Side-chain replacements in a minibinder against Heloderma suspectum phospholipase A2

The target is phospholipase A2 (isozymes PA3A/PA3B/PA5) from Heloderma suspectum.

Target sequence: GAFIMPGTLWCGAGNAASDYSQLGTEKDTDMCCRDHDHCENWISALEYKHGMRNYYPSTISHCDCDNQFRSCLMKLKDGTADYVGQTYFNVLKIPCFELEEGEGCVDWNFWLECTESKIMPVAKLVSAAPYQAQAETQSGEGR

Starting binder sequence: RLFKSREQEFDFYKLALQFLAQRIANGKIEGVEESLDSIEEELREILKESDLTDEDRAEFRYLLRMVPRLRRELAAKQ

This is the structural model for those sequences.
Amino acid sequence: GAFIMPGTLWCGAGNAASDYSQLGTEKDTDMCCRDHDHCENWISALEYKHGMRNYYPSTISHCDCDNQFRSCLMKLKDGTADYVGQTYFNVLKIPCFELEEGEGCVDWNFWLECTESKIMPVAKLVSAAPYQAQAETQSGEGR
Amino acid sequence: RLFKSREQEFDFYKLALQFLAQRIANGKIEGVEESLDSIEEELREILKESDLTDEDRAEFRYLLRMVPRLRRELAAKQ
């Protein structure tokens, strides 16, 4: 299972906040997570939306949200922010999507075969871009 | 399952423990004990899974052994 990162209310699976204005002690990192949690364009795990089925086991967000999230975290130059960013982008490698005009299915038969398509905004997956940690790294550790 | 591979699963817990070690060293101990409790429980559940290779088992046991070390360091900060 996922855990909520210490010092935050919005970073993790779900959230622990009682309302939008509530933040944990790691306020700046938590604000980045809060903004990302309020992304307007997302596709739940296994959901069909925007002409695409999300086969990924987690929610995927529009690339604008993920790009803003990555930039928000990197700007802080903070160990907590770097942990969140490295987990999301480097370890879990969660993709994002962009919307492009294309042929999307809008009707199906009993066997889930497409019976009607139209030109619509269709989600196109984009691989996760690497997160570049900005805080001081542990020195002297060789591999 | 959240993870696509045992390598991804291992990297997730390794990074989490490294982060908690850094927080303890810096005296930022709020919530660390609860996080260690969660990670320990999850690692023990992984070690019970029947599809774990001997190599994977050794790697997750290594991570599990880090937990008592971190608890000792945490206790020294309280």

All structures and binding outcomes described here are computational predictions, and none has been measured.

With E30G+A75R, the modelled complex seems just as tightly bound as with the starting design, which serves as the first template. Binder Glu30, in a loop, only grazes target Pro6 and Thr25, and glycine still grazes Pro6. Position 75, in the binder's third helix, makes no lasting contact as either residue. Neither replacement is kept.

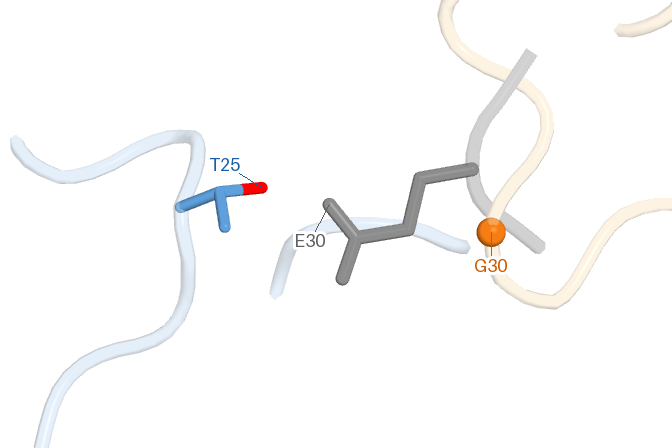
E30G beside target Thr25, with the old side chain in gray, the new one in orange and the target in blue. Only one of the repeated predictions is pictured each time, with dashes for its possible hydrogen bonds; the text follows the consensus of the predictions, so the two can differ.

As for L2I+F12Y+Q22R, the binder ends up with better predicted binding. In its N-terminal loop, Ile2 rests against target Pro57, which leucine only brushes. In its first helix, Tyr12 keeps the contact with target Thr87 and exchanges target Phe3 for Leu92, while position 22 stays unengaged. The gain cannot be assigned to any one replacement, and all three enter the template.

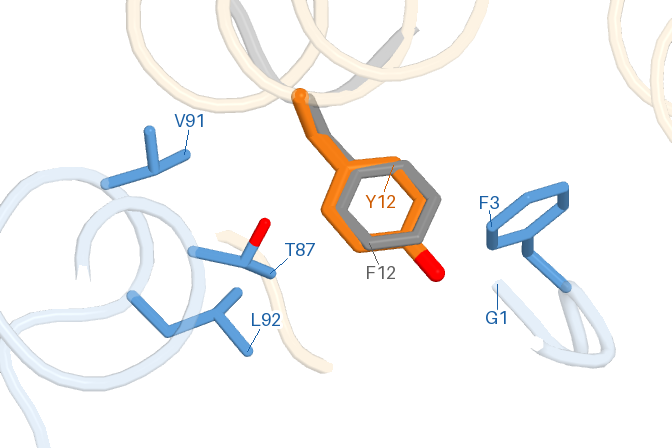
F12Y among target Gly1, Phe3, Thr87, Val91 and Leu92.

R6Y gives a binder predicted to be on par with the template. Neither side chain at this first-helix position holds a contact with the target. Elsewhere, binder Tyr13 reaches target Phe3 and binder Arg22 bonds to the backbone of target Gly79, without evident benefit. Arg6 stays.

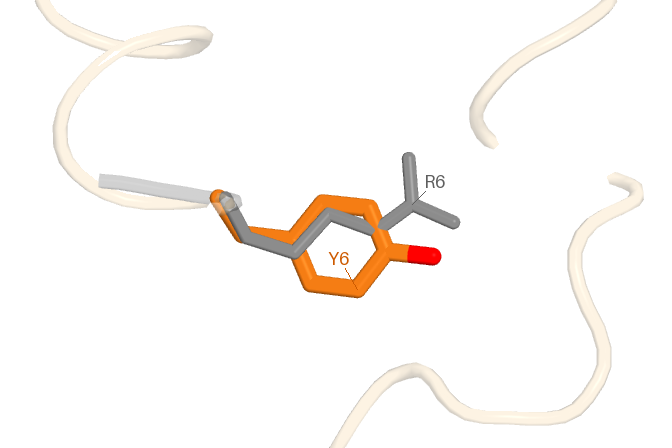
R6Y, with no target residue near enough to be drawn.

The expectation, with some doubt, is that E7R+S35A weakens binding. Binder Ser35, in the second helix, lies against target Phe3 and hydrogen-bonds to the backbone of target Ile4. Alanine, lacking the hydroxyl, keeps only the packing. The charge reversal at binder position 7 involves no steady contact, although binder Lys4 loses its hydrogen bond to target Tyr56. Either replacement could be responsible, and both are dropped.

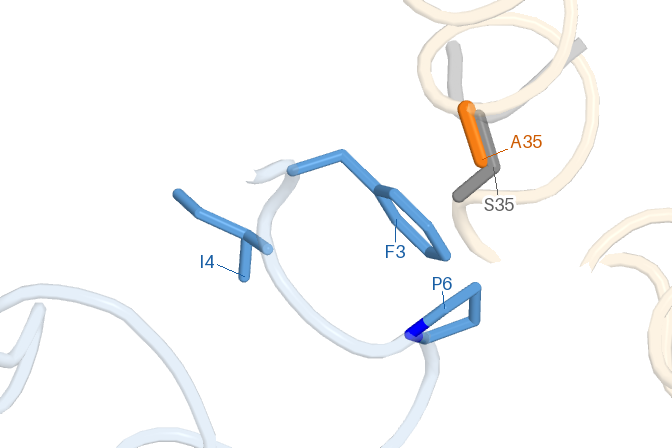
S35A beside target Phe3, Ile4 and Pro6.

The R1N variant is predicted to bind the target better. Arginine at the binder's N-terminus has no stable partner, whereas asparagine lightly touches target Pro57, and the neighbouring binder Ile2 gains contact with target Leu92. The benefit belongs to this single replacement, though such small contact changes hardly explain it. Asn1 joins the template.

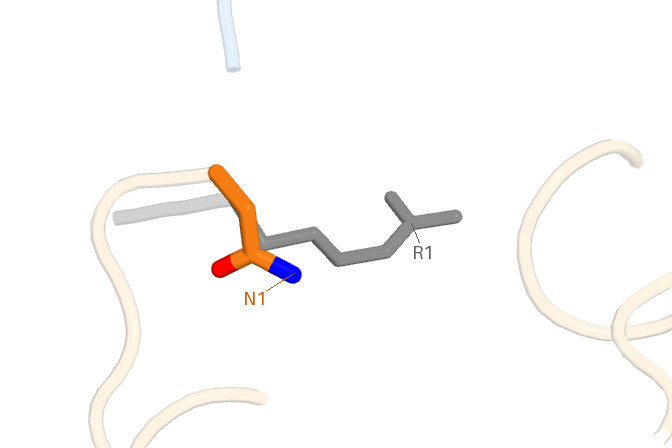
R1N, with no target residue close enough to appear.

Q8N, applied to this binder, yields predicted binding equivalent to the template's. Gln8, in the first helix, lies against target Val91 and hydrogen-bonds to the backbone of Val91 and Leu92. Asparagine carries the same amide on a shorter chain and merely skims target Val91 and Lys93. The glutamine's bonds thus appear dispensable, or are offset by new contacts such as binder Leu20 with target Pro6. Gln8 is retained.

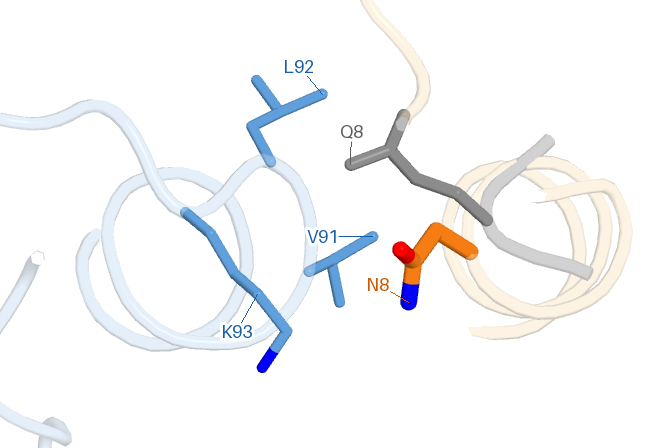
Q8N near target Val91, Leu92 and Lys93.

With I29L+S35A, the computed complex seems as tightly bound as the template's. Binder loop position 29 stays off the target. Ala35 again gives up the bond to target Ile4 while touching target Phe3 and Pro6, and binder Glu7 and Asp11 form salt bridges with target Arg143. Alanine is therefore tolerable in this setting, which hints that E7R contributes to the earlier probable loss. The template is unchanged.

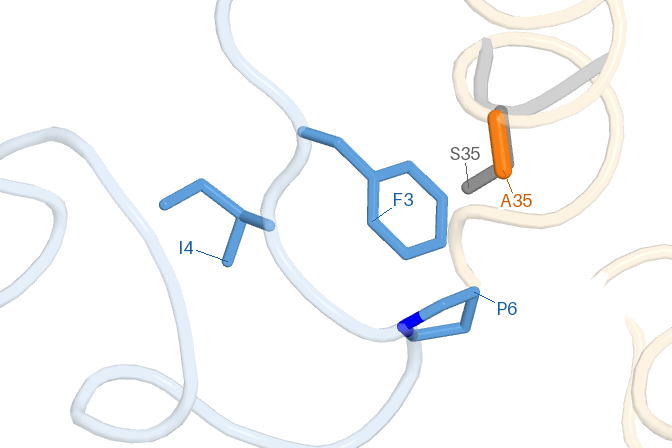
S35A with target Phe3, Ile4 and Pro6.

As for F3Y+Y12W+L15F, the binder is predicted to end up binding far worse. In the template, binder Phe3 meets target Leu92, Tyr12 meets target Thr87 and Leu92, and Leu15 sits against target Tyr83, Gln86 and Thr87. All three side chains grow, which may overfill a closely fitted surface. The variant cannot be placed reliably on the target, so its contacts are unknown, and it is discarded.

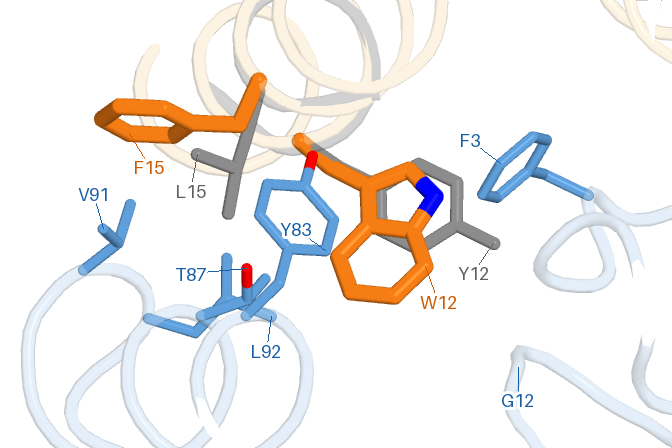
Y12W+L15F, with the old binder laid onto the new pose, among target Phe3, Gly12, Tyr83, Thr87, Val91 and Leu92.

L15T+F19T+S35Y gives what is expected to be a far poorer binder than the template. Binder Leu15 and Phe19, a helical turn apart, both press on target Tyr83, and Phe19 also covers target Met5 and Thr80. Small, polar threonines would remove much of this hydrophobic surface, while tyrosine replaces the serine that bonds to target Ile4. No trustworthy arrangement emerges to help separate these effects, and none of the replacements is kept.

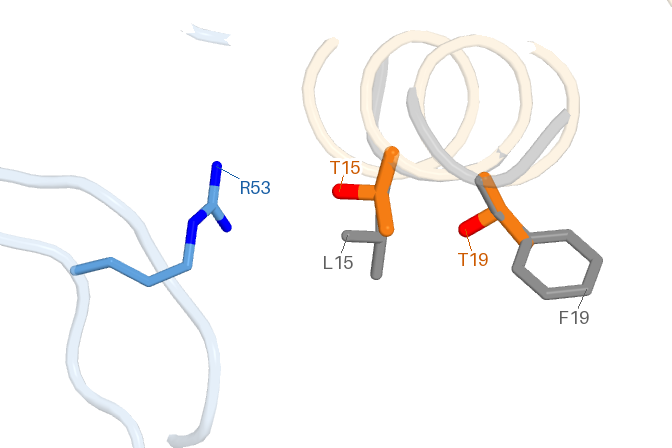
L15T+F19T, with the old binder laid onto the new pose, near target Arg53.

The prediction is that Y12F+K28R leaves binding unchanged. Binder Phe12 keeps the tyrosine's contacts with target Thr87 and Leu92 and adds target Ala2 and Phe3, suggesting that the ring matters more than the hydroxyl. At binder loop position 28, arginine preserves the positive charge and the salt bridge to target Glu26. The template stands.

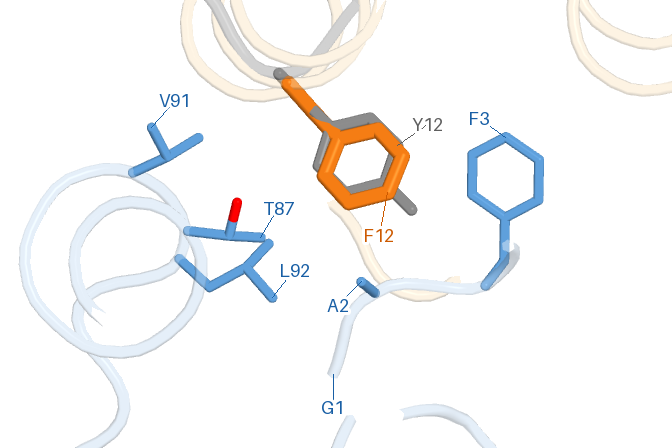
Y12F among target Gly1, Ala2, Phe3, Thr87, Val91 and Leu92.

The D11E+Y12F variant is modelled as binding the target about equally well. In the first helix, Glu11 leans on target Val91 as the shorter aspartate does. Binder Phe12 keeps target Thr87 and trades Leu92 for target Phe3, so either ring again seems acceptable. Binder Lys14 and Gln18 reach target Arg143 without net gain, and the replacements are not adopted.

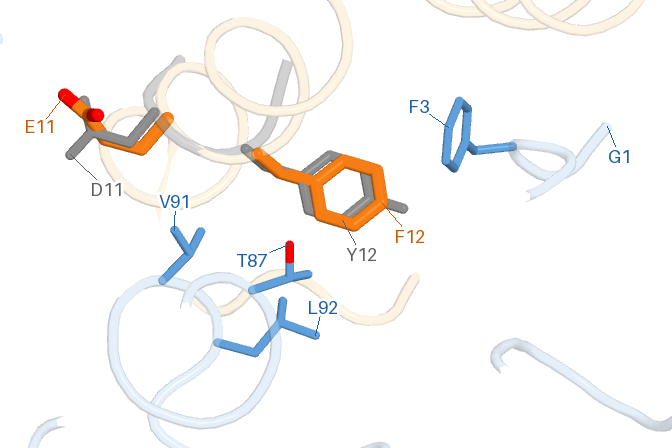
D11E+Y12F with target Gly1, Phe3, Thr87, Val91 and Leu92.

I2L+I29L, applied to the template, yields an equivalent binder in the predictions. Binder Leu2 lies against target Gly1 and Pro57, whereas isoleucine lies against target Leu92, and position 29 still has no steady partner. The N-terminal loop appears able to settle a hydrophobic side chain in more than one place. Both isoleucines remain.

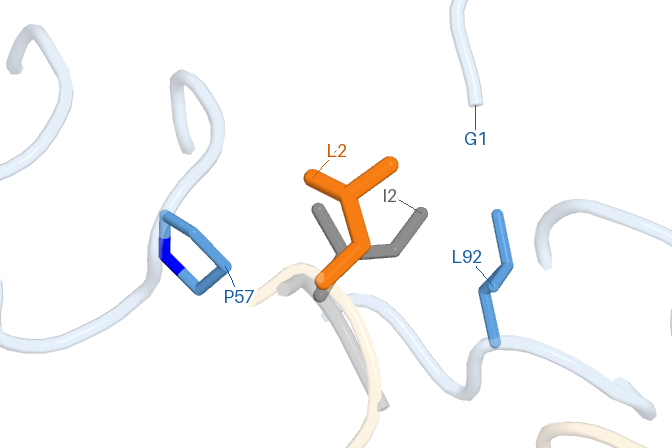
I2L near target Gly1, Pro57 and Leu92.

With A16V+K28R+E30Q, the predicted complex seems far more loosely bound, and its geometry is too uncertain to show new contacts. In the template, binder Ala16 sits against target Tyr83, Lys28 pairs with target Glu26, and Glu30 is peripheral. Since K28R and a glycine at position 30 are tolerated in earlier trials, suspicion falls on the branched valine, which may not fit beside Tyr83. A16V is not tested alone, however. All three are rejected.

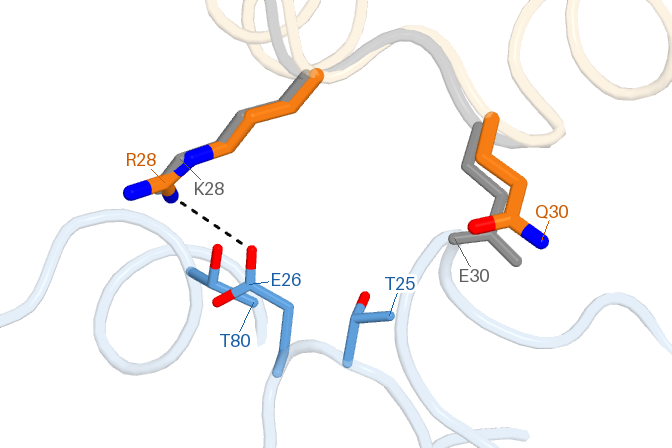
K28R+E30Q with target Thr25, Glu26 and Thr80.

As for K4T+Q8N+S35A, the binder ends up with worse computed binding. Lys4, in the N-terminal loop, lies along target Tyr56 and hydrogen-bonds to it, but threonine scarcely reaches it. Binder Asn8 loses the bonds to the target backbone at Val91 and Leu92, and Ala35 the bond at Ile4. Both of these are tolerated in other trials, so the cause may be K4T or the accumulated loss of hydrogen bonds. The variant is set aside.

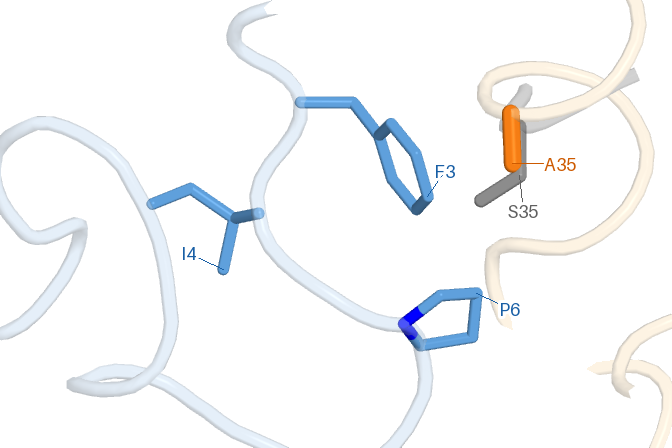
S35A next to target Phe3, Ile4 and Pro6.

L15F gives a predicted poorer binder than the template. Like leucine, the ring contacts target Tyr83 and Gln86, but it leaves Thr87 for Val91. Binder Gln8 and Asp11 lose their packing against that valine, and binder Ala16 parts from target Tyr83. The larger, rigid side chain plausibly disturbs the seating of the first helix, which may also contribute to the result for F3Y+Y12W+L15F. Leu15 stays.

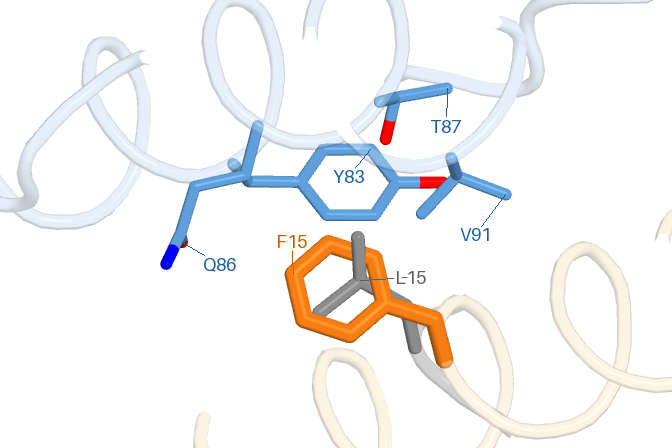
L15F among target Tyr83, Gln86, Thr87 and Val91.

The expectation is that N26L leaves binding unchanged. Position 26, late in the binder's first helix, engages the target with neither a polar nor a hydrophobic side chain. A salt bridge appears between binder Arg22 and target Glu141 but brings no evident advantage, and Asn26 is retained.

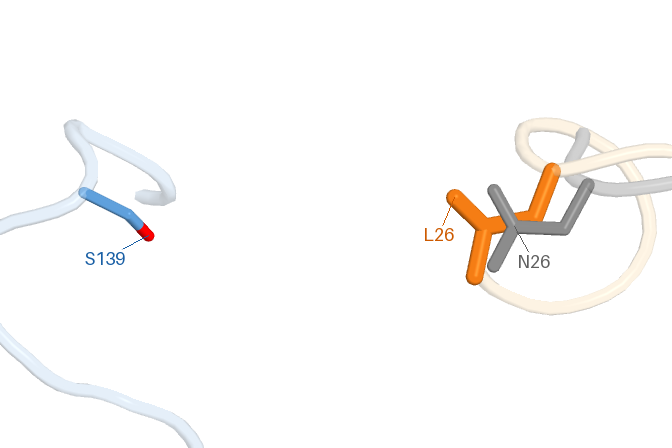
N26L near target Ser139.

The I2F+S35Y variant is predicted to bind the target better. Binder Tyr35 gives up the serine's bond to target Ile4, but spreads over target Phe3 and Pro6 and hydrogen-bonds to target Tyr83. A ring tipped with a hydroxyl suits such a nonpolar patch with a polar partner at its edge. Binder Phe2 leaves target Leu92 and only brushes Pro57. The contacts point toward Tyr35, although the trial does not isolate it, and both replacements enter the template.

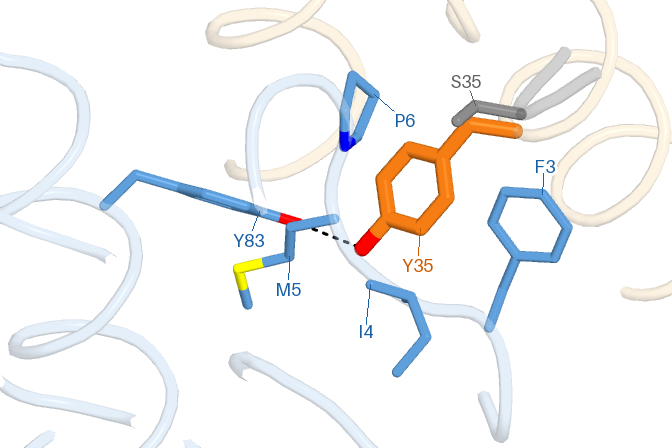
S35Y among target Phe3, Ile4, Met5, Pro6 and Tyr83.

D11L+F19Y+Y35S, applied to this template, yields equivalent modelled binding. Binder Leu11 touches target Val91 as aspartate does. Binder Tyr19 keeps target Thr80 and Tyr83, shifts its packing from Pro6 to Met5, and hydrogen-bonds to the Pro6 backbone. Binder Ser35 exchanges the bond to target Tyr83 for that to Ile4. Either the other replacements compensate for losing Tyr35, or that residue matters less than its contacts suggest. The template is kept.

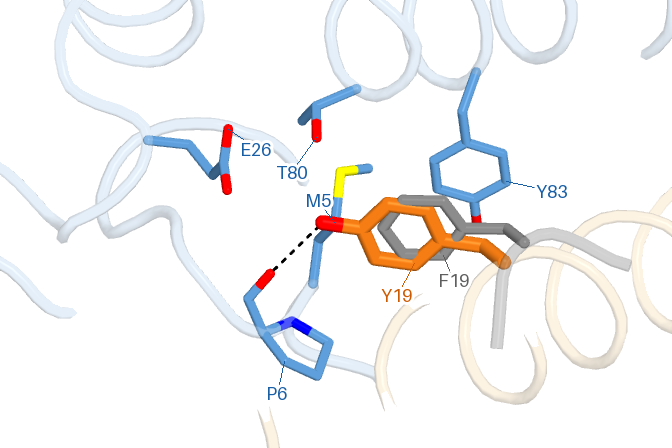
F19Y among target Met5, Pro6, Glu26, Thr80 and Tyr83.

The best design overall carries R1N+L2F+F12Y+Q22R+S35Y relative to the start. It is predicted to bind far better than the starting design, with moderate confidence in the modelled interface.

Final binder sequence: NFFKSREQEFDYYKLALQFLARRIANGKIEGVEEYLDSIEEELREILKESDLTDEDRAEFRYLLRMVPRLRRELAAKQ

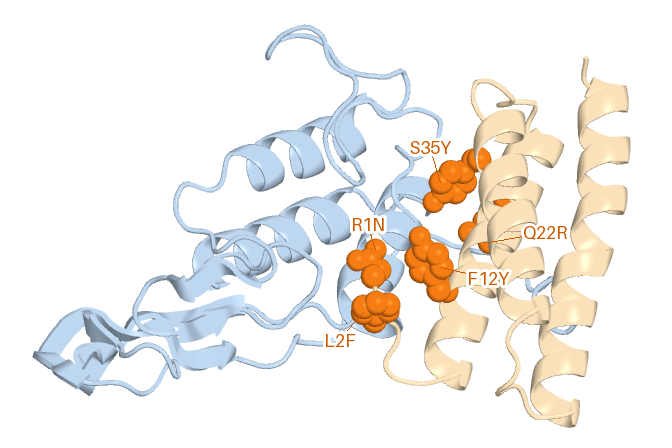
The whole final complex, with the target in pale blue, the binder in pale orange and the side chains that differ from the start as orange spheres.

The predictions favor a binder whose first helix lays a closely fitted, largely hydrophobic face across target Thr80, Tyr83, Gln86, Thr87, Val91 and Leu92. That face has tyrosine or phenylalanine at position 12, leucine at 15, a small alanine at 16 and an aromatic ring at 19, with binder Phe3 also covering target Leu92. Around it, binder Arg23 and a positive residue at 28 pair with target Glu26, and binder Gln8 reaches the backbone of target Val91. Position 35 covers target Phe3 and Pro6, using tyrosine in the best design, although serine serves in another combination. At the binder's N-terminus, asparagine is favored over arginine.

The predictions argue most directly against phenylalanine at binder position 15. On the evidence of combined replacements, they also disfavor enlarging positions 3, 12 and 15 together, placing threonines at 15 and 19, putting valine at 16, and removing the hydrogen bonds of positions 4, 8 and 35 at once. The replacements tried at positions 6, 26, 29 and 75, which make no steady contact with the target, offer no predicted gain.